# Interface mutations in a minibinder against a DUF1963 protein

The target is a DUF1963 domain-containing protein from Alteromonas sediminis, and the sequence used may represent one domain of it. Its site combines acidic and aromatic side chains with a strand whose backbone is available for hydrogen bonding.

Target sequence: MVWAMPSPGLPFLPKATVNKECYAMTMFTRPDFLEEKSKKVSIWASTVPQSEIPDDYFAESYGEDDDYSEFCKDFNMGWYDHDFAEIADEYGENNLEKLSLASFGESFAEEACKQCGDAIIDVFFLLYDIKYDPSRSGVKESKYFRFIGVFNYEV

Starting design, a minibinder of 69 residues: RRYFRSEREYRYVYARIARAALRLAGATVLDATIEPDGFLYVVYARLRYPDGTVEAKVQRVPNPFPPGR

Modelled complex:
């Protein structure tokens, strides 16, 4: 049972805080374009071969003032709950097969695959229970990924 | 390299997988093996669902720690 270890940055509390409840409430502030939405999944598709995506693209600056990954910076995302993130880069022969291998892919793979058109996608990034809105963030496509939509999933 | 650089990083990832399984599926992680692989890590887990069934699953998740050198 390892619940004392789930918070990265526990050793590096914000300097300005005087109690942890205040700090926790401040850390939950997020942009309007990143909404918690039960049974929604936001999906991004890679626009380059998997080998061209940096090994540290999703890495966070542990103990730094800026904890956000390069992925988060590219899409103007603030903090997101990493418990809900998944990558689909299986050895599937096509986009549909790769998406179908995601944890709840049976419920959204066909619809998400339609949003790929004729493009062959190496990597999908999925964020469960979060709705991303590119019309408000200003970013639909960045250096390595393109947002392809929000879909429903079922457990 | 397919190993975490520290036990602290491994424990963080394990706890996160256990928390995610509970929050998304109501499932308990019975055991898991976790291997970093570039910008992701691969999870091999046995899960117990609310109806009591046990299932072995493979999942890929973004790696928040710098990958091995």
């Amino acid at each position: 049972m390892v619940w004392a270890m789930p918070s990265p940055g526990l050793p590096f509390l914000p300097k300005a805080t005087v109690n942890k409840e205040c700090y926790a409430m401040t850390m939950f502030t997020r942009p309007d374009f990143l909404e918690e939405k039960s049974k929604k999944v936001s999906i991004w598709a890679s626009t380059v071969p998997q080998s061209e995506i940096p090994d540290d693209y999703f890495a966070e600056s542990y103990g730094e003032d800026d904890d956000y990954s390069e992925f988060c910076k590219d899409f103007n995302m603030g903090w997101y709950d990493h418990d809900f993130a998944e990558i689909a880069d299986e050895y599937g022969e096509n986009n549909l097969e790769k998406l179908s291998l995601a944890s709840f892919g049976e419920s959204f793979a066909e619809e998400a695959c339609k949003q790929c058109g004729d493009a062959i996608i190496d990597v999908f990034f999925l964020l469960y229970d979060i709705k991303y809105d590119p019309s408000r963030s200003g970013v639909k496509e960045s250096k390595y990924f393109r947002f392809i939509g929000v879909f429903n999933y079922e457990v | 390299r397919r190993y975490f650089r520290s036990e602290r990083e491994y424990r963080y990832v394990y706890a996160r997988i256990a928390r995610a399984a509970l929050r998304l599926a109501g499932a308990t992680v019975l055991d898991a093996t976790i291997e970093p692989d570039g910008f992701l890590y691969v999870v091999y887990a046995r899960l117990r669902y609310p109806d009591g069934t046990v299932e072995a699953k493979v999942q890929r998740v973004p790696n928040p720690f710098p990958p091995g050198r």

All structures and effects on binding described here are computed predictions, not measurements.

In the starting model, the binder's first helix lies across target Asp81, His82, Asp83 and Phe84. Its third strand pairs with target Ile87, and its loops reach target Phe58 and Glu60. Each variant is made from the running best, initially the starting design, and compared with it. Mutations always refer to the binder.

## The first helix and the C-terminal loop

The variant combining Y12L and L24Y is far less likely to bind, by the model. Binder Leu12 loses the tyrosine's contact with target Pro8. Binder Leu24 sits among target Phe84, Phe104 and Tyr128, whereas the bulkier Tyr24 retains only Phe104, and the neighbouring binder Arg23 loses its salt bridges. Tyrosine may fit this aromatic cluster poorly, although either mutation could be responsible.

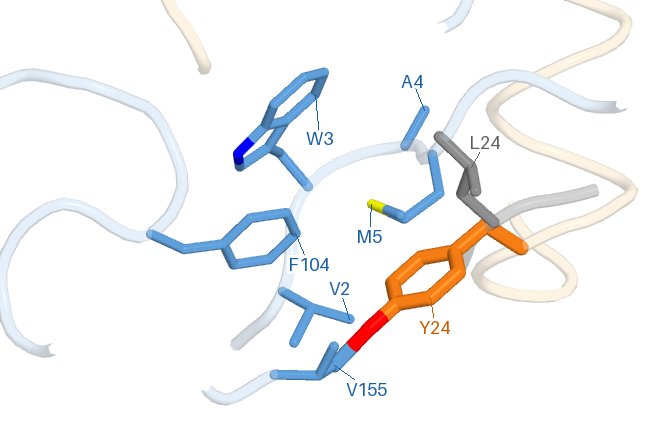
L24Y near target Trp3, Phe104 and Val155, with the earlier binder laid onto the new pose, the old side chain gray, the new one orange and target residues blue. Each close-up shows one of several predicted models, with close polar atoms joined by dashes; a bond that most other predictions lack is treated as absent in the text.

L24N with P67K is predicted to impair binding severely. The binder cannot be placed reliably, so its new contacts are unknown. A polar asparagine plausibly suits the aromatic cluster less than leucine, but the proline that meets target Asp56 is also removed.

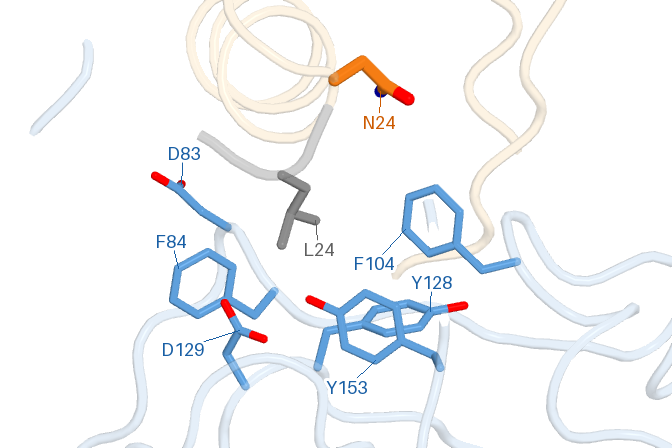
L24N beside target Phe84, Phe104 and Tyr128, with the variant laid onto the earlier design's pose.

Y12V together with F65I is expected to reduce affinity greatly. Binder Val12 no longer reaches target Pro8, while position 65 only grazes target Ala59 before and after. Binder Arg16 also loses its hydrogen bond to the backbone of target His82 and its contact with Asp83, suggesting that this end of the helix is less well seated.

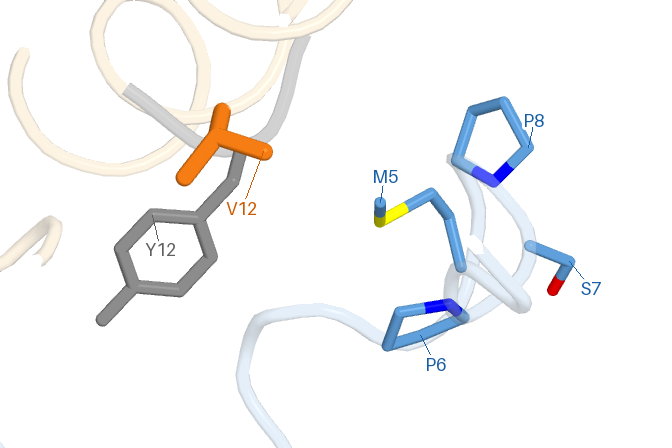
Y12V and the target segment from Met5 to Pro8.

P64T is predicted to improve binding and becomes the running best. Binder Thr64 keeps the proline's backbone hydrogen bond with target Glu60, rests against target Phe58 and His82, and hydrogen-bonds to that histidine. Further hydrogen bonds join binder Tyr12 to target His82 and binder Asn63 to target Ala59, although binder Pro67 leaves target Asp56. Threonine probably suits this partly polar recess because it offers both a hydroxyl and a methyl group.

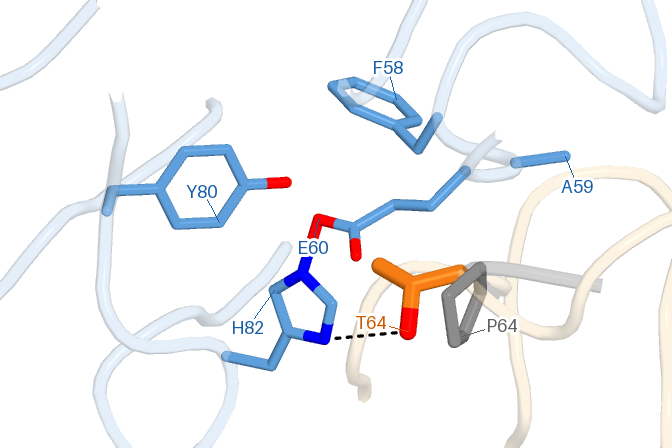
P64T with target Phe58, Glu60 and His82.

## The central hydrophobic patch and the region around target Asp83

With Thr64 carried forward, P62Y plus P67Y is predicted to be strongly deleterious. Binder Pro62 nestles among target Phe58, Ala85, Glu86, Ile87 and Phe125, whereas binder Pro67 is peripheral. The variant yields no dependable arrangement of the complex. Crowding by a tyrosine at the enclosed position is a reasonable explanation, though it is not tested alone.

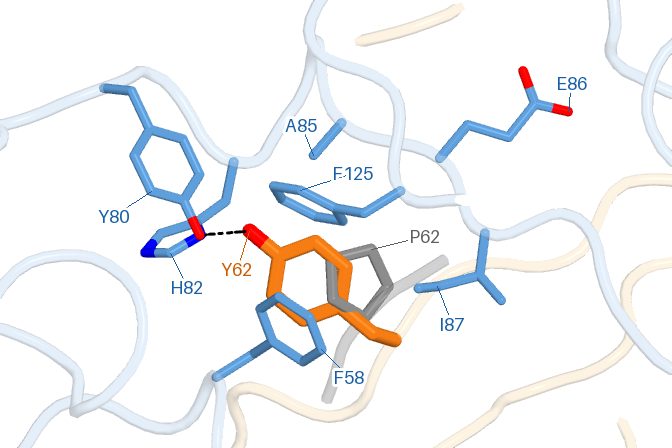
P62Y amid target Phe58, Ala85, Ile87 and Phe125.

The pair R23P and L24K is expected to hurt considerably. Binder position 23 gives up its salt bridges to target Asp81 and Asp83, position 24 leaves the aromatic cluster, and the binder shifts on the target. Proline tends to disrupt helices and lysine is costly to bury, so both may contribute.

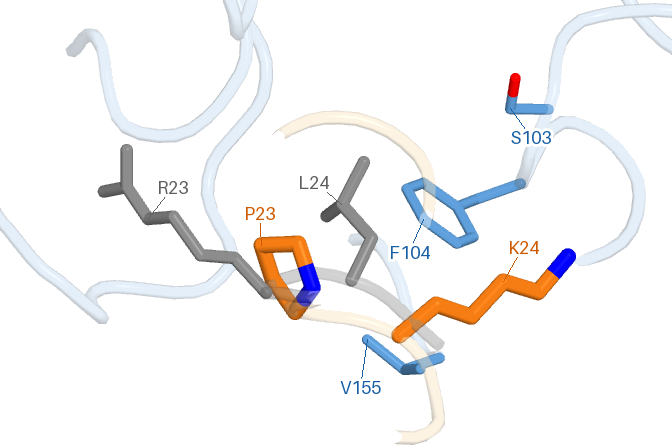
L24K and R23P near target Ser103, Phe104 and Val155, with the earlier binder laid onto the new pose.

R19N with R69E is predicted to be neutral and is not retained. Binder Asn19 only brushes target Asp83, where arginine forms a salt bridge, and position 69 loses a marginal contact with target Tyr62. The hydrogen bond from binder Arg16 to target His82 also disappears. The Arg19 salt bridge thus appears dispensable in this setting.

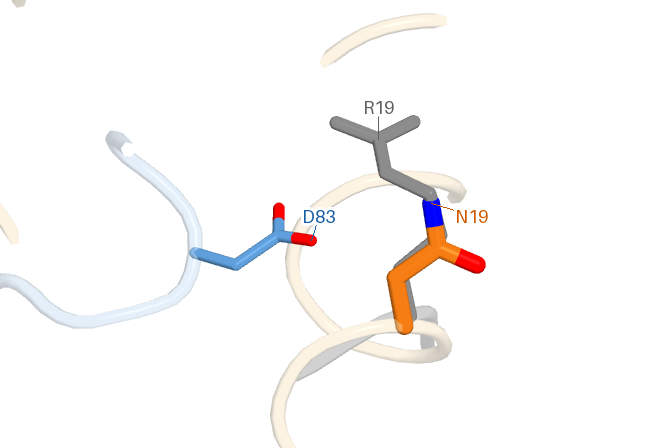
R19N opposite target Asp83.

## The surfaces at target Ile53 and His82

Combining F39L and F65Q is expected to enhance affinity, and both pass into the running best. Binder Leu39 keeps the phenylalanine's contacts with target Ile53, Asp55 and Phe58 but drops those with Gln50, Ile87 and Val123. Binder Gln65 remains at the fringe, and binder Asp37 approaches the like-charged target Glu90. These contacts do not explain the gain, and neither mutation can be credited alone.

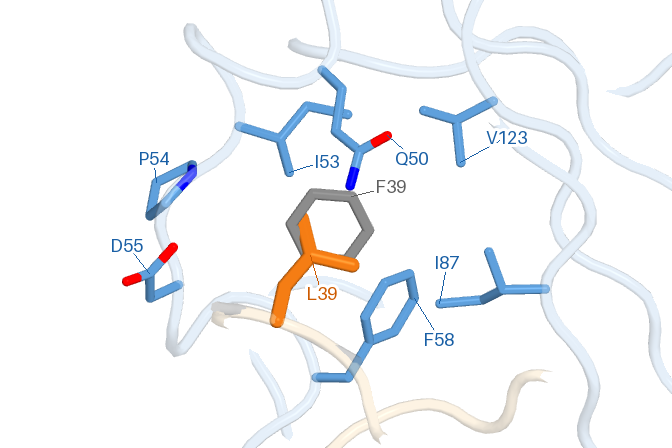
F39L with target Gln50, Ile53, Asp55 and Phe58.

By the model, R16Y makes the design much less likely to bind. Binder Arg16 lies against target His82 and hydrogen-bonds to its backbone, whereas tyrosine makes no lasting contact. The binder shifts, breaking links from its Tyr12, Arg19 and Arg23 to target His82, Asp83 and Asp81, respectively. A flexible, positive side chain seems to help align the helix over this acidic stretch.

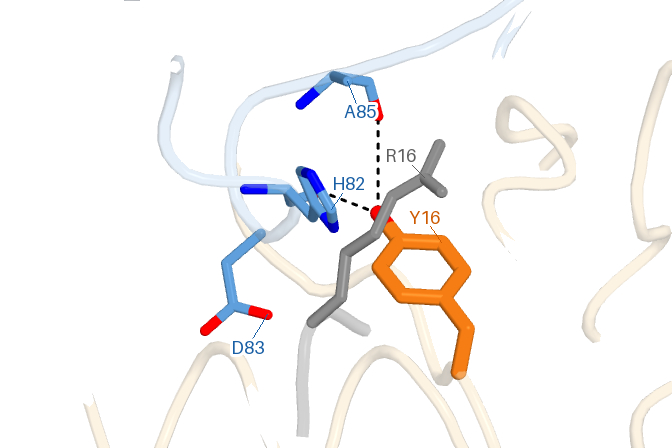
R16Y near target His82, Asp83 and Ala85, with the earlier binder laid onto the new pose.

L39Y is predicted to impair binding. The tyrosine recovers the wider contacts of the original phenylalanine and adds hydrogen bonds to target Gln50 and the Asp55 backbone. A larger footprint is therefore no guarantee of improvement, and accommodating the ring may cost more than its contacts return.

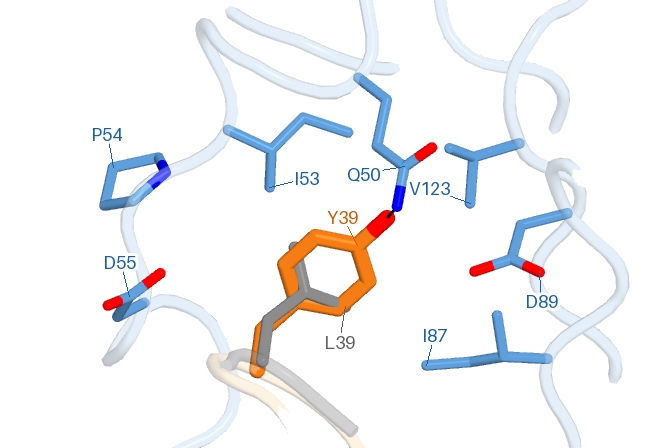
L39Y with target Gln50, Ile53, Asp55 and Val123.

## The strands facing target Asp89 and Ser103

The variant carrying K57L and Q59A is expected to reduce affinity. Binder Lys57 and Gln59 both hydrogen-bond to target Ser103, and the glutamine also leans on target Glu86. Neither replacement side chain can form such bonds, and little contact remains, which probably accounts for the loss.

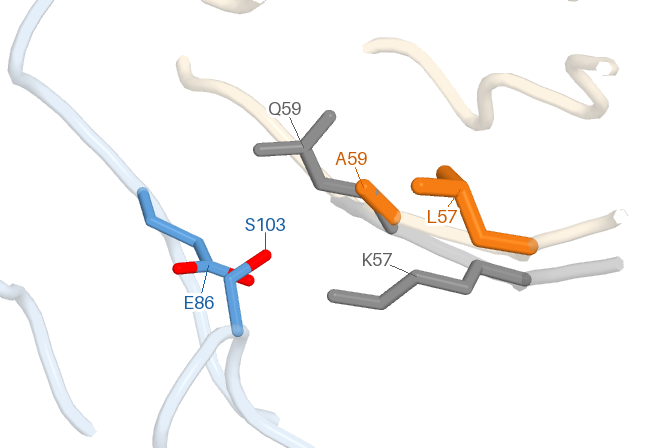
Q59A and K57L opposite target Glu86 and Ser103.

L40Y with A45R is predicted to be beneficial, giving a new running best. Binder Tyr40 preserves the leucine's contact with target Ile87 and extends to hydrogen-bond with target Asp89. Binder Arg45 hydrogen-bonds to target Ser103, which alanine does not reach, while binder Gln59 largely disengages. Binder Ala25 and Tyr49 now meet target Val155, and binder Lys57 bonds to the backbone of target Ala102. Both longer side chains may help by reaching polar partners, but their contributions are not separated.

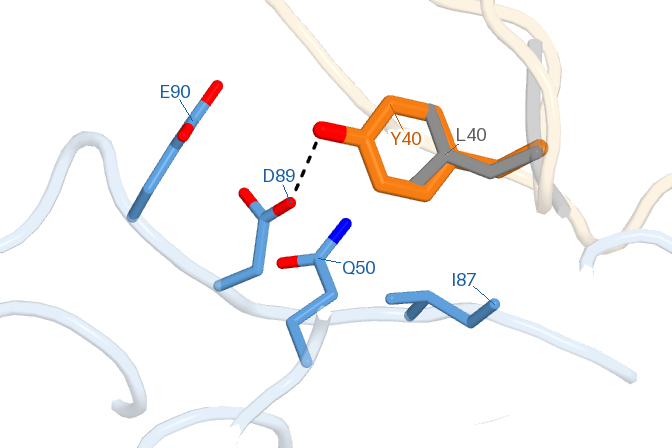
L40Y with target Ile87, Asp89 and Glu90.

On this background, R19G plus R60K is expected to hurt greatly. Binder Lys60 keeps the arginine's backbone pairing with target Ile87 and its salt bridge to Asp89, and adds another to Glu90. Binder Gly19 forfeits the salt bridge to target Asp83, and nearby helix contacts rearrange. Because the Asn19 variant tolerates losing that bridge, helix destabilization by glycine or a cost of the lysine is a likelier cause.

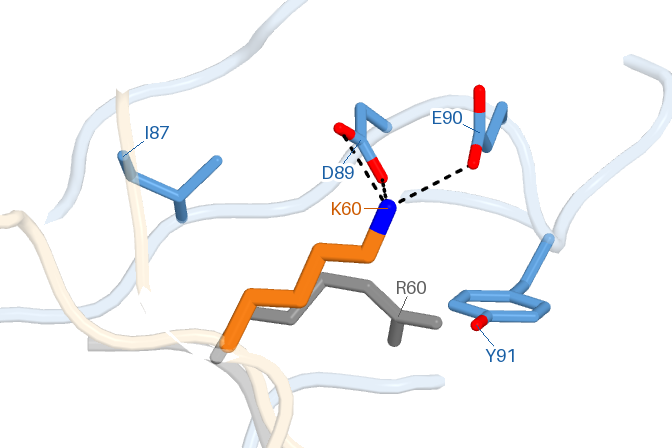
R60K with target Ile87, Asp89, Glu90 and Tyr91.

Q59Y is expected to leave affinity essentially unchanged and is not carried forward. The ring settles against target Glu86, which the glutamine now only skims. Binder Leu39 and Lys57 also gain contacts with target Gln50 and Leu101, respectively, without evident benefit.

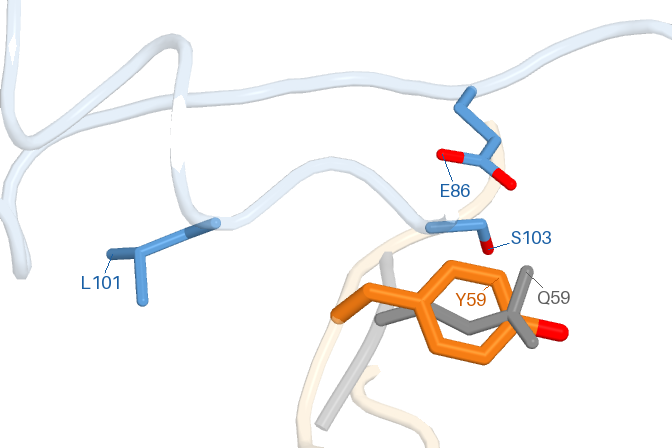
Q59Y near target Glu86, Leu101 and Ser103.

## The nonpolar patches at target Phe58 and Phe84

L39A is predicted to be deleterious. Alanine retains target Asp55 but falls short of Ile53 and Phe58, and binder Tyr40 loses its hold on target Asp89. Taken with the phenylalanine and tyrosine results, this suggests that a medium-sized aliphatic side chain fits position 39 best.

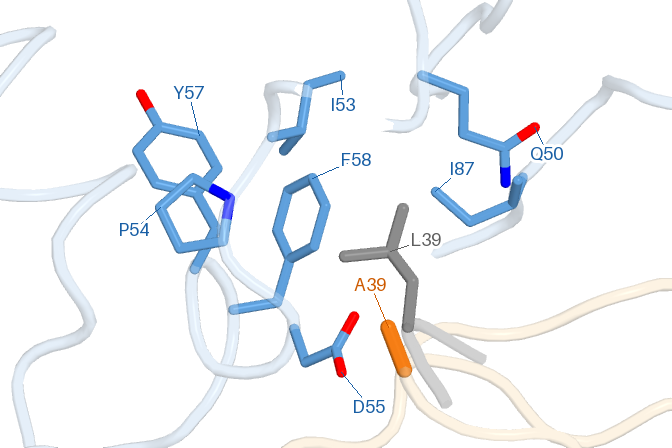
L39A with target Ile53, Asp55 and Phe58.

L24S is predicted to impair binding severely. Without the leucine that contacts target Phe84, Phe104 and Tyr128, the model finds no reliable placement for the binder. This single mutation isolates the importance of position 24, where serine is presumably too small and polar.

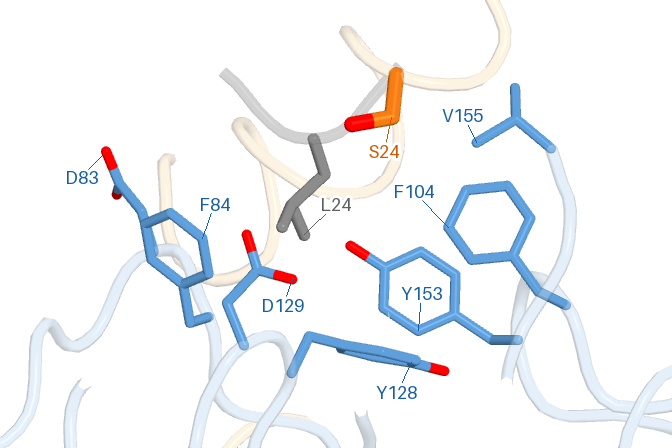
L24S beside target Phe84, Phe104 and Tyr128, with the variant laid onto the earlier design's pose.

## The interface as a whole

The best design overall carries F39L, L40Y, A45R, P64T and F65Q. By the model, it is far more likely to bind than the starting design, and its interface is predicted with confidence.

Final design: RRYFRSEREYRYVYARIARAALRLAGATVLDATIEPDGLYYVVYRRLRYPDGTVEAKVQRVPNTQPPGR

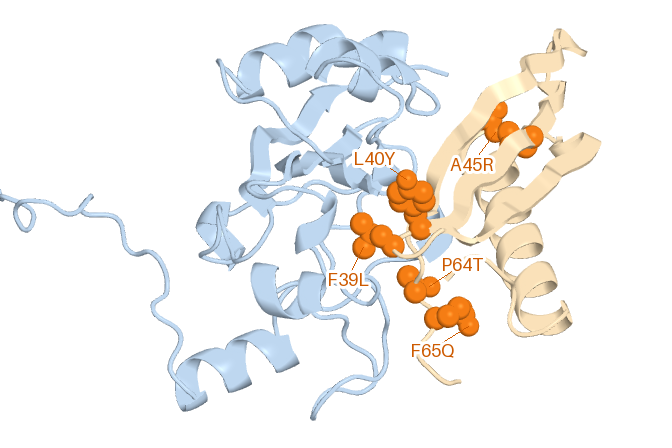
The final complex, with the target pale blue, the binder pale orange and side chains that differ from the start as orange spheres.

The predictions favor a binder with compact nonpolar anchors: Leu24 in the cluster of target Phe84, Phe104 and Tyr128, Leu39 against target Ile53 and Phe58, and probably Pro62 in the central patch. Around these they favor polar partners, notably binder Arg16 and Thr64 at target His82. Paired mutations lend weaker support to binder Arg23 at target Asp81 and Asp83, binder Tyr40 at target Asp89, and long hydrogen-bond donors, binder Arg45 and Lys57, at target Ser103. Binder Arg60 supplies backbone pairing with target Ile87.

The predictions argue against polar or bulky replacements at binder position 24, tyrosine at 16, and either tyrosine or alanine at 39. Less conclusively, they disfavor shrinking Tyr12, enlarging Pro62, and placing proline or glycine in the first helix. On this target, a side chain's fit appears to matter more than how many residues it touches.